Target, HEAT repeat domain-containing protein from Streptosporangiaceae: MEVVKDYPDTRFGVALNKTVPIEVLRELARDKDSRVRSMVAPKNKATADILASLADDEDEGIHQQVAGHTNTPTEVVVPLLEDSWEEVRQMARWNLARRGHSIE
Starting binder, a nanobody numbered sequentially along its chain: QVQLQESGGGLVQAGGSLRLSCAASGSKKPKHNEGWYRQAPGKQRELVAAITRRGRILYANSVKGRFTISRDNAANTVYLQMNSLKPEDTAVYYCNVFQRKPSRQAEAYWGQGTQVTVSS

Predicted structure:
């Protein structure tokens, strides 16, 4: 809706809604405001394509959410083992271990 | 543009060995995230082994100790040495190259796959 695009706080409120359609989440994942994008990354229904696009986000907090998400493809998690932030690397290690992978 | 070509698959008896190769062409970037994935009929594709851009190595627990991933950056080739093969290793094996890029322009490349069949 036009109201969501015009007002960042309104888009933030839409992102908090647990029943938001996936197509809306995909749009919000491309929002210019990282606060809006950061609300998309932890959503249980965030899809593999949404999470892959967020894995290279400029915001490191988004990387941490992507690294720990169930739906993030394994090939997207693996590079996060070398993220610049230790918290992201730790989350990637946890997620890969949970999936049955051993890091040497 | 990067093209990936797997080779080295085939039919082998349980307990045997195979060595898979994945040759990259079209780009000669020296360091990428590289890996081997496999997909058996009716199953989701799963990670077998990966080498990160900076050289960290990981394995699926099911293959650790039996499989070894390595790469030759001069040849733009990544290898998977598979020893002590079991029938449950039967799958199509795919190589993957993944590079993170700024501005959400990550590039993922997949080979066409090579069949590995392990008979009892």
């Amino acid at each position: 809706m036009e109201v969501v695009k015009d007002y960042p706080d309104t888009r933030f409120g839409v992102a908090l809604n647990k029943t938001v359609p996936i197509e809306v989440l995909r749009e919000l994942a491309r929002d210019k405001d990282s606060r809006v994008r950061s609300m998309v990354a932890p959503k249980n229904k965030a899809t593999a394509d949404i999470l892959a696009s967020l894995a290279d986000d400029e915001d490191e907090g988004i990387h941490q959410q992507v690294a720990g998400h169930t739906n993030t493809p394994t090939e997207v998690v693996v590079p996060l083992l070398e993220d610049s932030w230790e918290e992201v690397r730790q989350m990637a290690r946890w997620n890969l271990a949970r999936r049955g992978h051993s890091i040497e | 543009q990067v093209q990936l070509q797997e080779s080295g698959g085939g039919l082998v008896q349980a307990g045997g060995s195979l060595r898979l190769s994945c040759a990259a062409s079209g780009s000669k970037k020296p360091k990428h995230n590289e890996g081997w994935y496999r997909q058996a009929p009716g199953k989701q594709r799963e990670l077998v082994a990966a080498i990160t851009r900076r050289g960290r190595i990981l394995y699926a627990n099911s293959v650790k100790g039996r499989f070894t991933i390595s790469r030759d950056n001069a040849a733009n080739t990544v290898y998977l040495q598979m020893n002590s093969l079991k029938p449950e290793d039967t799958a199509v094996y795919y190589c993957n190259v993944f590079q993170r890029k700024p501005s959400r322009q990550a590039e993922a490349y997949w080979g066409q796959g090579t069949q590995v069949t392990v008979s009892s």

Nobody has measured binding here; the structures and the effects of every change are what a structure prediction model computes.

What does the first design do to the parent, the best design so far, with the change N33I, which puts a greasy side chain in place of a polar one in CDR1?

Prediction: The modelled interface deteriorates. Asn33 rests against the target's Pro79, and Ile33 touches both Pro79 and Val78. The extra greasy contact doesn't pay, perhaps because this spot favors a polar side chain. Nearby, Arg53 loses a backbone hydrogen bond to the target's Glu82. The parent stays as it is.

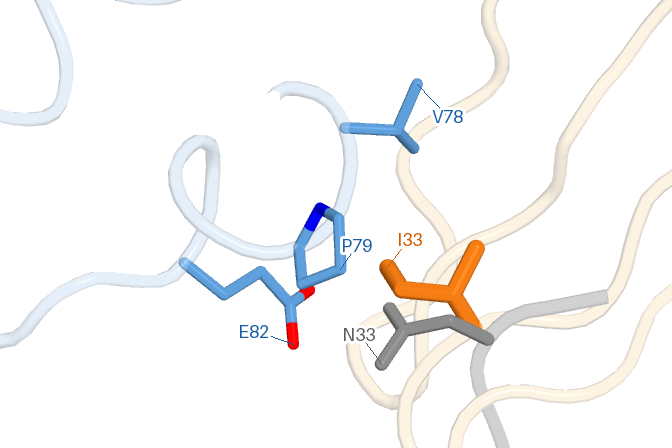
Close-up of N33I, with the old side chain in gray, the new one in orange and the target's Val78, Pro79 and Glu82 in blue. Dashes in these pictures mark polar contacts in a single prediction; some don't hold up in repeat predictions, and the text doesn't count them.

How does the parent respond to L58A, which trims a large side chain in CDR2 down to a methyl group?

Prediction: Predicted affinity holds about level. Leu58 lies against the target's Val78, Leu81, Leu96 and Ile103, while Ala58 only grazes Ser102 and Ile103. Neighbors make up some contact: Ala50 reaches Val78, and Asn61 reaches His101. That may be why so large a trim costs so little. The parent is unchanged.

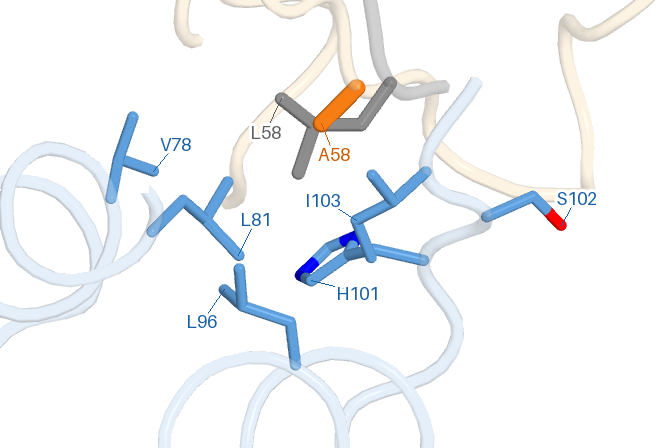
Close-up of L58A, with the target's Val78, Leu81, Leu96, His101, Ser102 and Ile103.

In CDR3, what do F98Y and R100A do together, one adding a hydroxyl and the other removing a long charged side chain?

Prediction: The modelled interface neither improves nor deteriorates noticeably. Tyr98 keeps Phe98's contacts with the target's Val76 and Pro79 and adds Glu75. Arg100 has salt bridges with Asp56 and Asp83 and hydrogen bonds to His63 and the backbone of Ala55; Ala100 has no steady contact. The contacts don't explain why losing all this costs nothing overall, and the pair can't be separated. Neither change is kept.

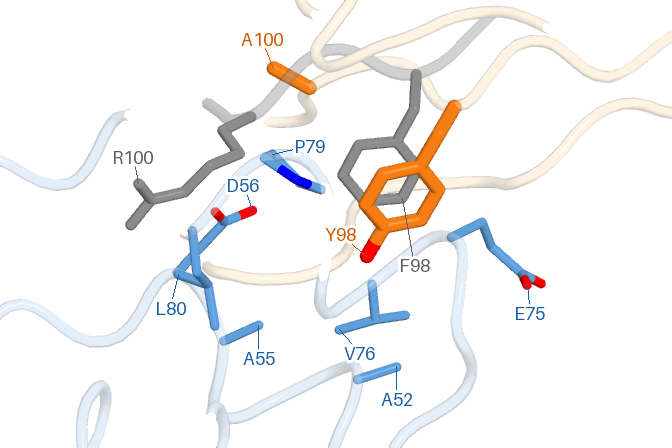
Close-up of F98Y and R100A, with the target's Ala52, Ala55, Asp56, Glu75, Val76, Pro79 and Leu80.

What if position 33 in CDR1 takes a negative charge instead, through N33E?

Prediction: Predicted affinity increases. Glu33 still rests against the target's Pro79, so the visible gain lies next door. The side chain of the binder's Arg53 now hydrogen-bonds to the backbone of Pro79 and Glu82, although Arg53 and Arg54 give up backbone hydrogen bonds to Glu82. The negative charge may help to position the nearby arginines. N33E is carried forward in the new parent.

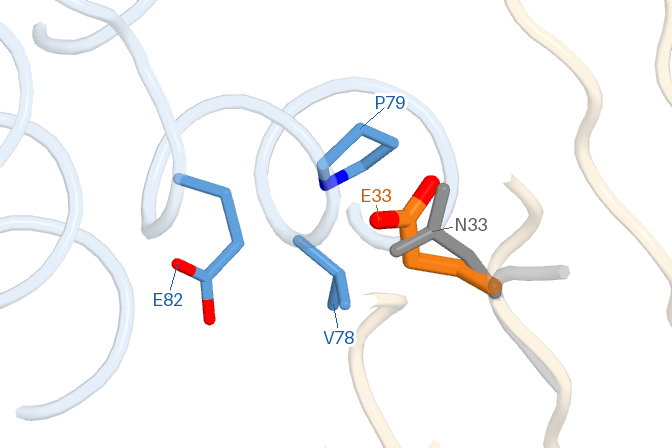
Close-up of N33E, with the target's Val78, Pro79 and Glu82.

What follows from R54T, which swaps a long positive side chain in CDR2 for a short neutral one?

Prediction: The modelled interface deteriorates. Arg54 forms a salt bridge with the target's Glu82. Thr54 still touches Glu82 and hydrogen-bonds to it, but a neutral side chain can't replace the pairing of opposite charges, which probably explains the loss. Arg53 also drops its bond to the backbone of Pro79. The parent stands.

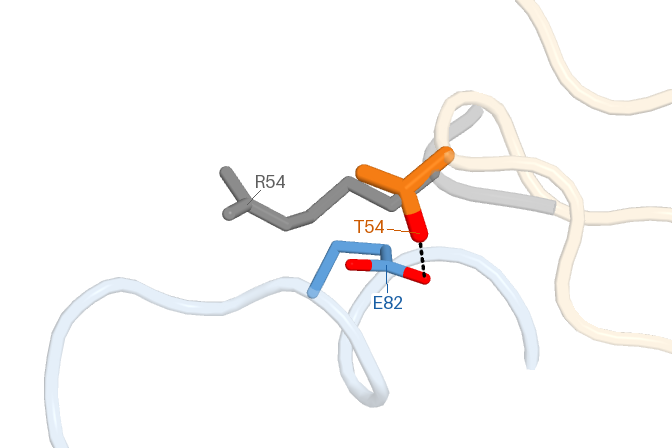
Close-up of R54T, with the target's Glu82.

Two changes now arrive together, L58V in CDR2 and A108N in CDR3: what is their joint effect?

Prediction: Predicted affinity increases. Val58 touches the target's His101 and Ile103, giving up Leu58's contacts with Val78, Leu81 and Leu96. Asn108 makes only slight contact with Glu75, where Ala108 has none that is steady. Around them, Ala50 meets Val78, and Asn61 gains contact with His101 and a side-chain hydrogen bond to the backbone of Ser102. The slimmer valine may let these neighbors settle in, but the two changes aren't tested apart. Both join the parent.

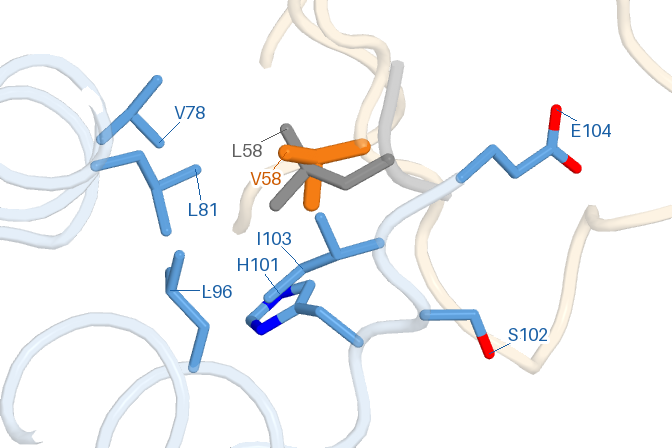
Close-up of L58V, with the target's Val78, Leu81, Leu96, His101, Ser102, Ile103 and Glu104.

What comes of combining H32L in CDR1, I57Y in CDR2 and A106S in CDR3?

Prediction: The modelled interface improves again. Residue 32 has no steady target contact before or after, and residue 57 keeps its backbone-to-backbone hydrogen bond with the target's Glu104. Ser106 keeps Ala106's backbone bond to Asp56 and adds one from its side chain, as its hydroxyl allows. Arg100 trades a salt bridge with Asp56 for hydrogen bonds to His63 and the backbone of Ala55. Ser106 makes the clearest direct gain, but credit can't be divided among the three. All are carried forward.

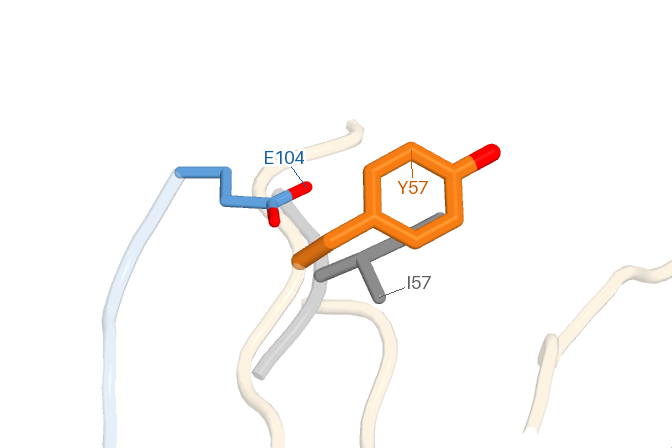
Close-up of I57Y, with the target's Glu104.

How does the parent take T52Y, which places a bulky aromatic ring in CDR2?

Prediction: Predicted affinity decreases. Thr52 hydrogen-bonds to the target's Glu82 and touches Leu81. Tyr52 spreads over Val78, Leu81, Glu82 and Ile103 but loses that hydrogen bond. Arg53 gains a salt bridge with Glu82 yet loses its bonds to the backbone of Pro79 and Glu82, and Arg54 moves out of contact with Glu82. The ring's bulk probably disturbs the arginines. The parent remains.

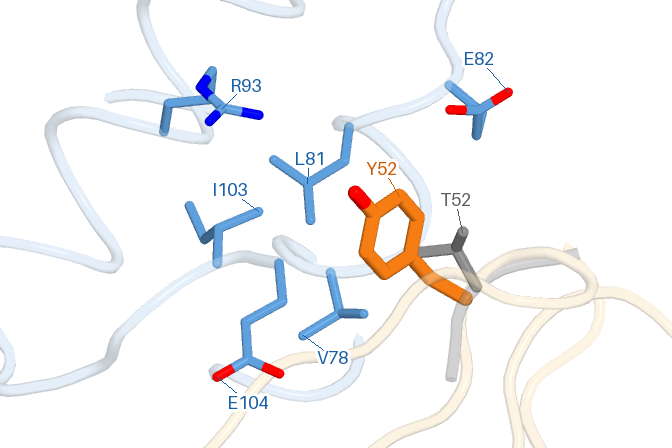
Close-up of T52Y, with the target's Val78, Leu81, Glu82, Arg93, Ile103 and Glu104.

What do E33L and R53Y do as a pair, replacing two charged side chains in CDR1 and CDR2?

Prediction: The modelled interface deteriorates. Leu33 touches the target's Val78 as well as Pro79. Tyr53 merely brushes Glu82, whereas Arg53 lies against it and hydrogen-bonds to the backbone of Pro79 and Glu82. The lost arginine bonds are a likely part of the cost, though neither change is tested alone here. The parent keeps Glu33 and Arg53.

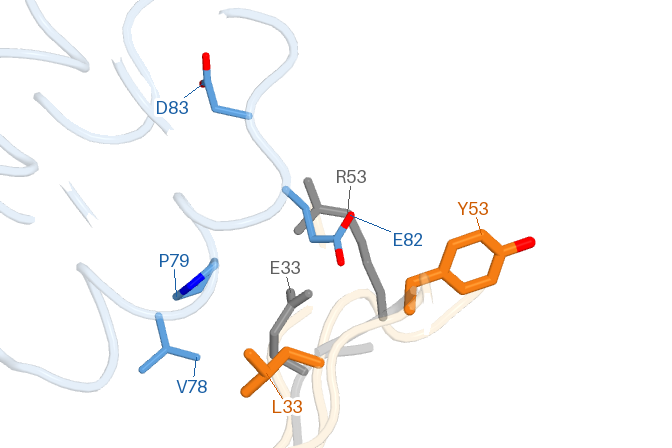
Close-up of E33L and R53Y, with the target's Val78, Pro79, Glu82 and Asp83.

What if the CDR2 arginines both become negative, through R53D and R54D?

Prediction: Predicted affinity decreases sharply. Both aspartates hydrogen-bond to the target's Glu82 through their backbones, but their side chains now sit near its like charge. Arg54's salt bridge is gone, and the binder's Arg56 loses its own salt bridge with Glu82 too. Repulsion where there was attraction is the likely reason. Neither change is kept.

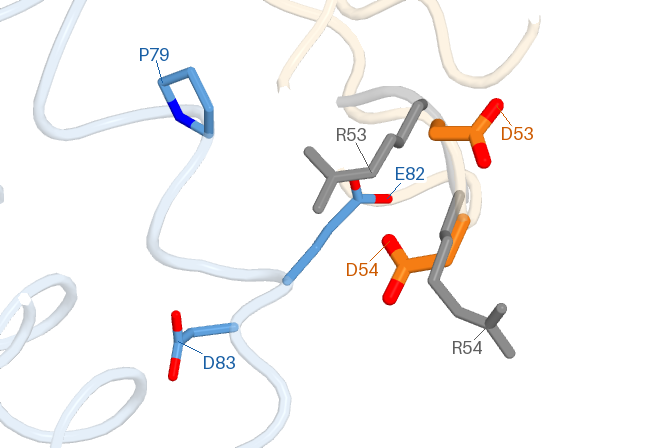
Close-up of R53D and R54D, with the target's Pro79, Glu82 and Asp83.

Where does V58Y lead, with a large aromatic side chain in place of valine in CDR2?

Prediction: The modelled interface deteriorates badly, and the whole binder shifts on the target. Val58 sits against the target's His101 and Ile103; Tyr58 instead meets Leu81 and Glu82, with a hydrogen bond to Glu82. Tyr37 loses its bond to the backbone of Glu75, and Leu47 leaves Thr74 and His101. The ring is probably too large for the original fit. Val58 stays.

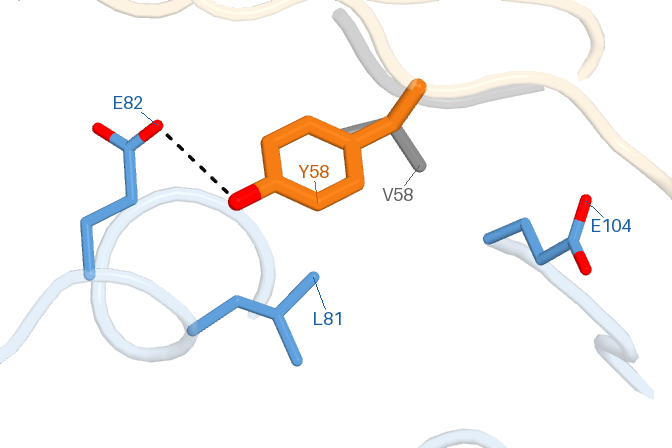
Close-up of V58Y, the old binder laid onto the new pose, with the target's Leu81, Glu82 and Glu104.

What do R56F and Y59A bring about together in CDR2?

Prediction: Predicted affinity decreases. Arg56 forms a salt bridge with the target's Glu82 and touches Leu81 and Ile103, despite the like charge of Arg93 nearby. Phe56 only lies against Glu82, which its uncharged ring can't pair with. Ala59 keeps the backbone pairing with Ser102 but loses contact with Glu104. The two losses can't be weighed separately. The parent is unchanged.

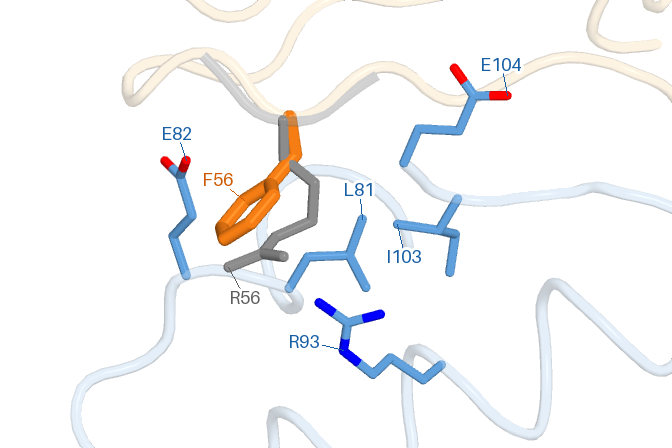
Close-up of R56F, with the target's Leu81, Glu82, Arg93, Ile103 and Glu104.

And if E33L is joined by R56N, a shorter, neutral but still polar replacement?

Prediction: The modelled interface deteriorates. Asn56 hydrogen-bonds to the target's Arg93 and touches Ile103, but the salt bridge with Glu82 is lost. Leu33 again gains Val78 beside Pro79. Elsewhere, Tyr37 and Arg53 lose bonds to the target's backbone, and Arg54 drifts toward the like-charged Arg89. Losing the charge pair plausibly hurts, though E33L may share the blame. The parent stands.

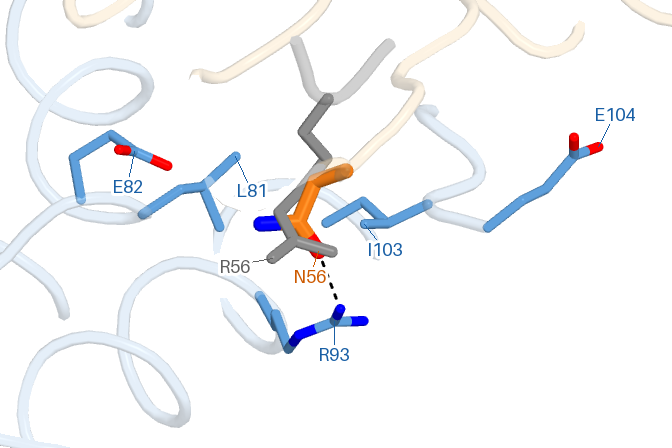
Close-up of R56N, with the target's Leu81, Glu82, Arg93, Ile103 and Glu104.

What does R104G change, stripping a long charged side chain from CDR3?

Prediction: Predicted affinity stays about the same. Arg104 has a salt bridge with the target's Asp57, a bond to the backbone of Ala29 and backbone bonds with Asp56; Gly104 scarcely meets Asp56. But Arg104 also sits near the like-charged Arg30 and Arg37, so relief from repulsion may offset the loss. Arg104 stays in the parent.

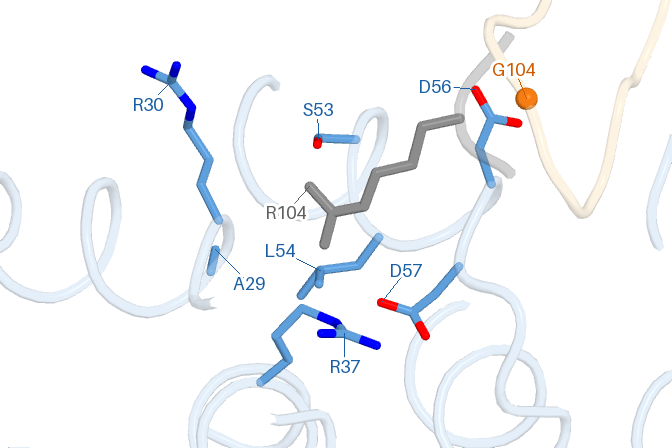
Close-up of R104G, with the target's Ala29, Arg30, Arg37, Ser53, Leu54, Asp56 and Asp57.

What happens when R104G is paired with E33M in CDR1?

Prediction: The modelled interface deteriorates sharply. Met33 touches the target's Glu75, Val78 and Pro79, more than Glu33 does, yet Arg53 loses its bond to the backbone of Pro79. Since R104G alone is roughly neutral, the drop points to E33M, by itself or in this combination. An uncharged, greasy side chain seems ill suited here. Neither change is kept.

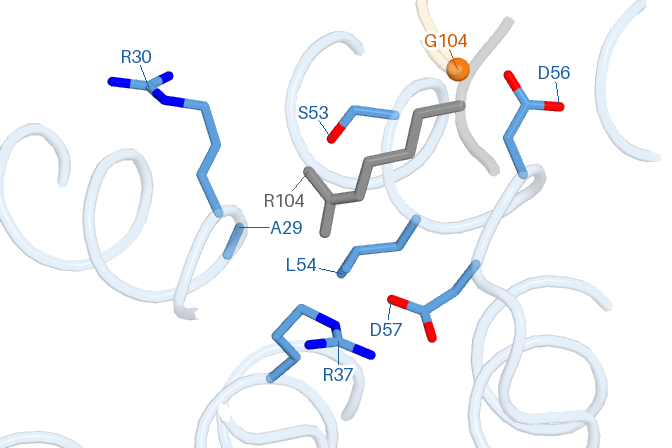
Close-up of R104G in the design that also carries E33M, with the target's Ala29, Arg30, Arg37, Ser53, Leu54, Asp56 and Asp57.

What is the effect of A50P, which puts a rigid residue at the start of CDR2?

Prediction: Predicted affinity decreases. Pro50 makes firmer contact with the target's Val78 than Ala50 does, but Tyr37 loses Thr74 and its bond to the backbone of Glu75, and Arg53 loses its bond to the backbone of Pro79. The stiff ring may disturb these neighbors. Ala50 stays.

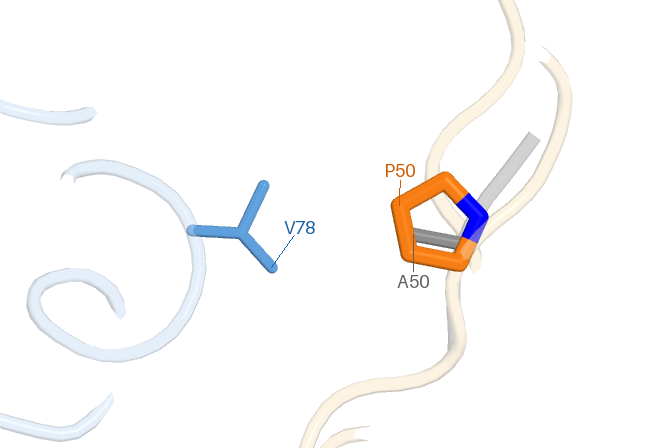
Close-up of A50P, with the target's Val78.

How do A50Y in CDR2 and R104Q and N108H in CDR3 fare together?

Prediction: The modelled interface deteriorates. Tyr50 lies against the target's Val78, and His108 gains contact with Glu75 and a bond to its backbone. Against that, Gln104 hardly meets Asp56 and loses Arg104's salt bridge with Asp57, Glu33 leaves Pro79, and Tyr37 loses Thr74 and the backbone of Glu75. Tyr50's bulk may be what displaces these neighbors, but the trio isn't separated. The parent is kept.

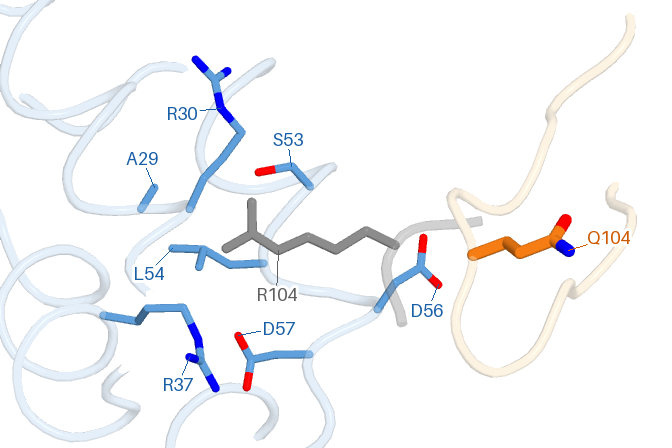
Close-up of R104Q, with the target's Ala29, Arg30, Arg37, Ser53, Leu54, Asp56 and Asp57.

Which design is best overall?

Prediction: It is the parent carrying N33E, L58V, A108N, H32L, I57Y and A106S, and its predicted affinity is far higher than the starting binder's.

Best design: QVQLQESGGGLVQAGGSLRLSCAASGSKKPKLEEGWYRQAPGKQRELVAAITRRGRYVYANSVKGRFTISRDNAANTVYLQMNSLKPEDTAVYYCNVFQRKPSRQSENYWGQGTQVTVSS

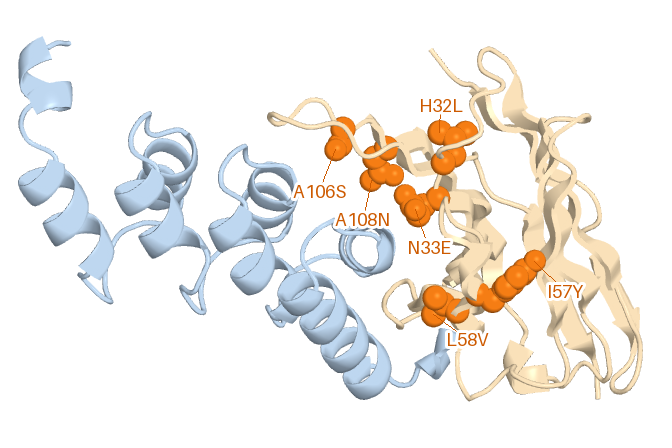
The whole final complex, target in pale blue and binder in pale orange, with the side chains that differ from the start as orange spheres.

What, then, does this target want from a binder?

Prediction: Above all, the model favors positive charge facing the target's Glu82. Arg54 matters on its own evidence, and reversing the charge at 53 and 54 together is among the worst moves. Arg53 and Arg56 look valuable too, though their other replacements come only alongside further changes. Thr52 suits its place beside Glu82, where tyrosine does not.

Near Pro79, position 33 favors glutamate; isoleucine, leucine and methionine all appear in weaker designs despite touching more of the target. Position 58 wants a modest side chain: alanine roughly matches leucine, valine belongs to an improved pair, and tyrosine shifts the binder. Position 50 is best left small and flexible, as proline is unfavorable and tyrosine appears only in a weaker trio.

Backbone pairing by residues 57, 59 and 61 with the target's Glu104, Ser102 and Gly100 runs along the edge of the interface and is worth preserving. In CDR3, Ser106 suits Asp56, though its benefit isn't isolated. Arg104 looks dispensable by itself, and Arg100 may be, so a long list of polar contacts doesn't guarantee a large contribution. The predictions advise against negative charge near Glu82, greasy side chains at 33 and bulky rings at 52 or 58.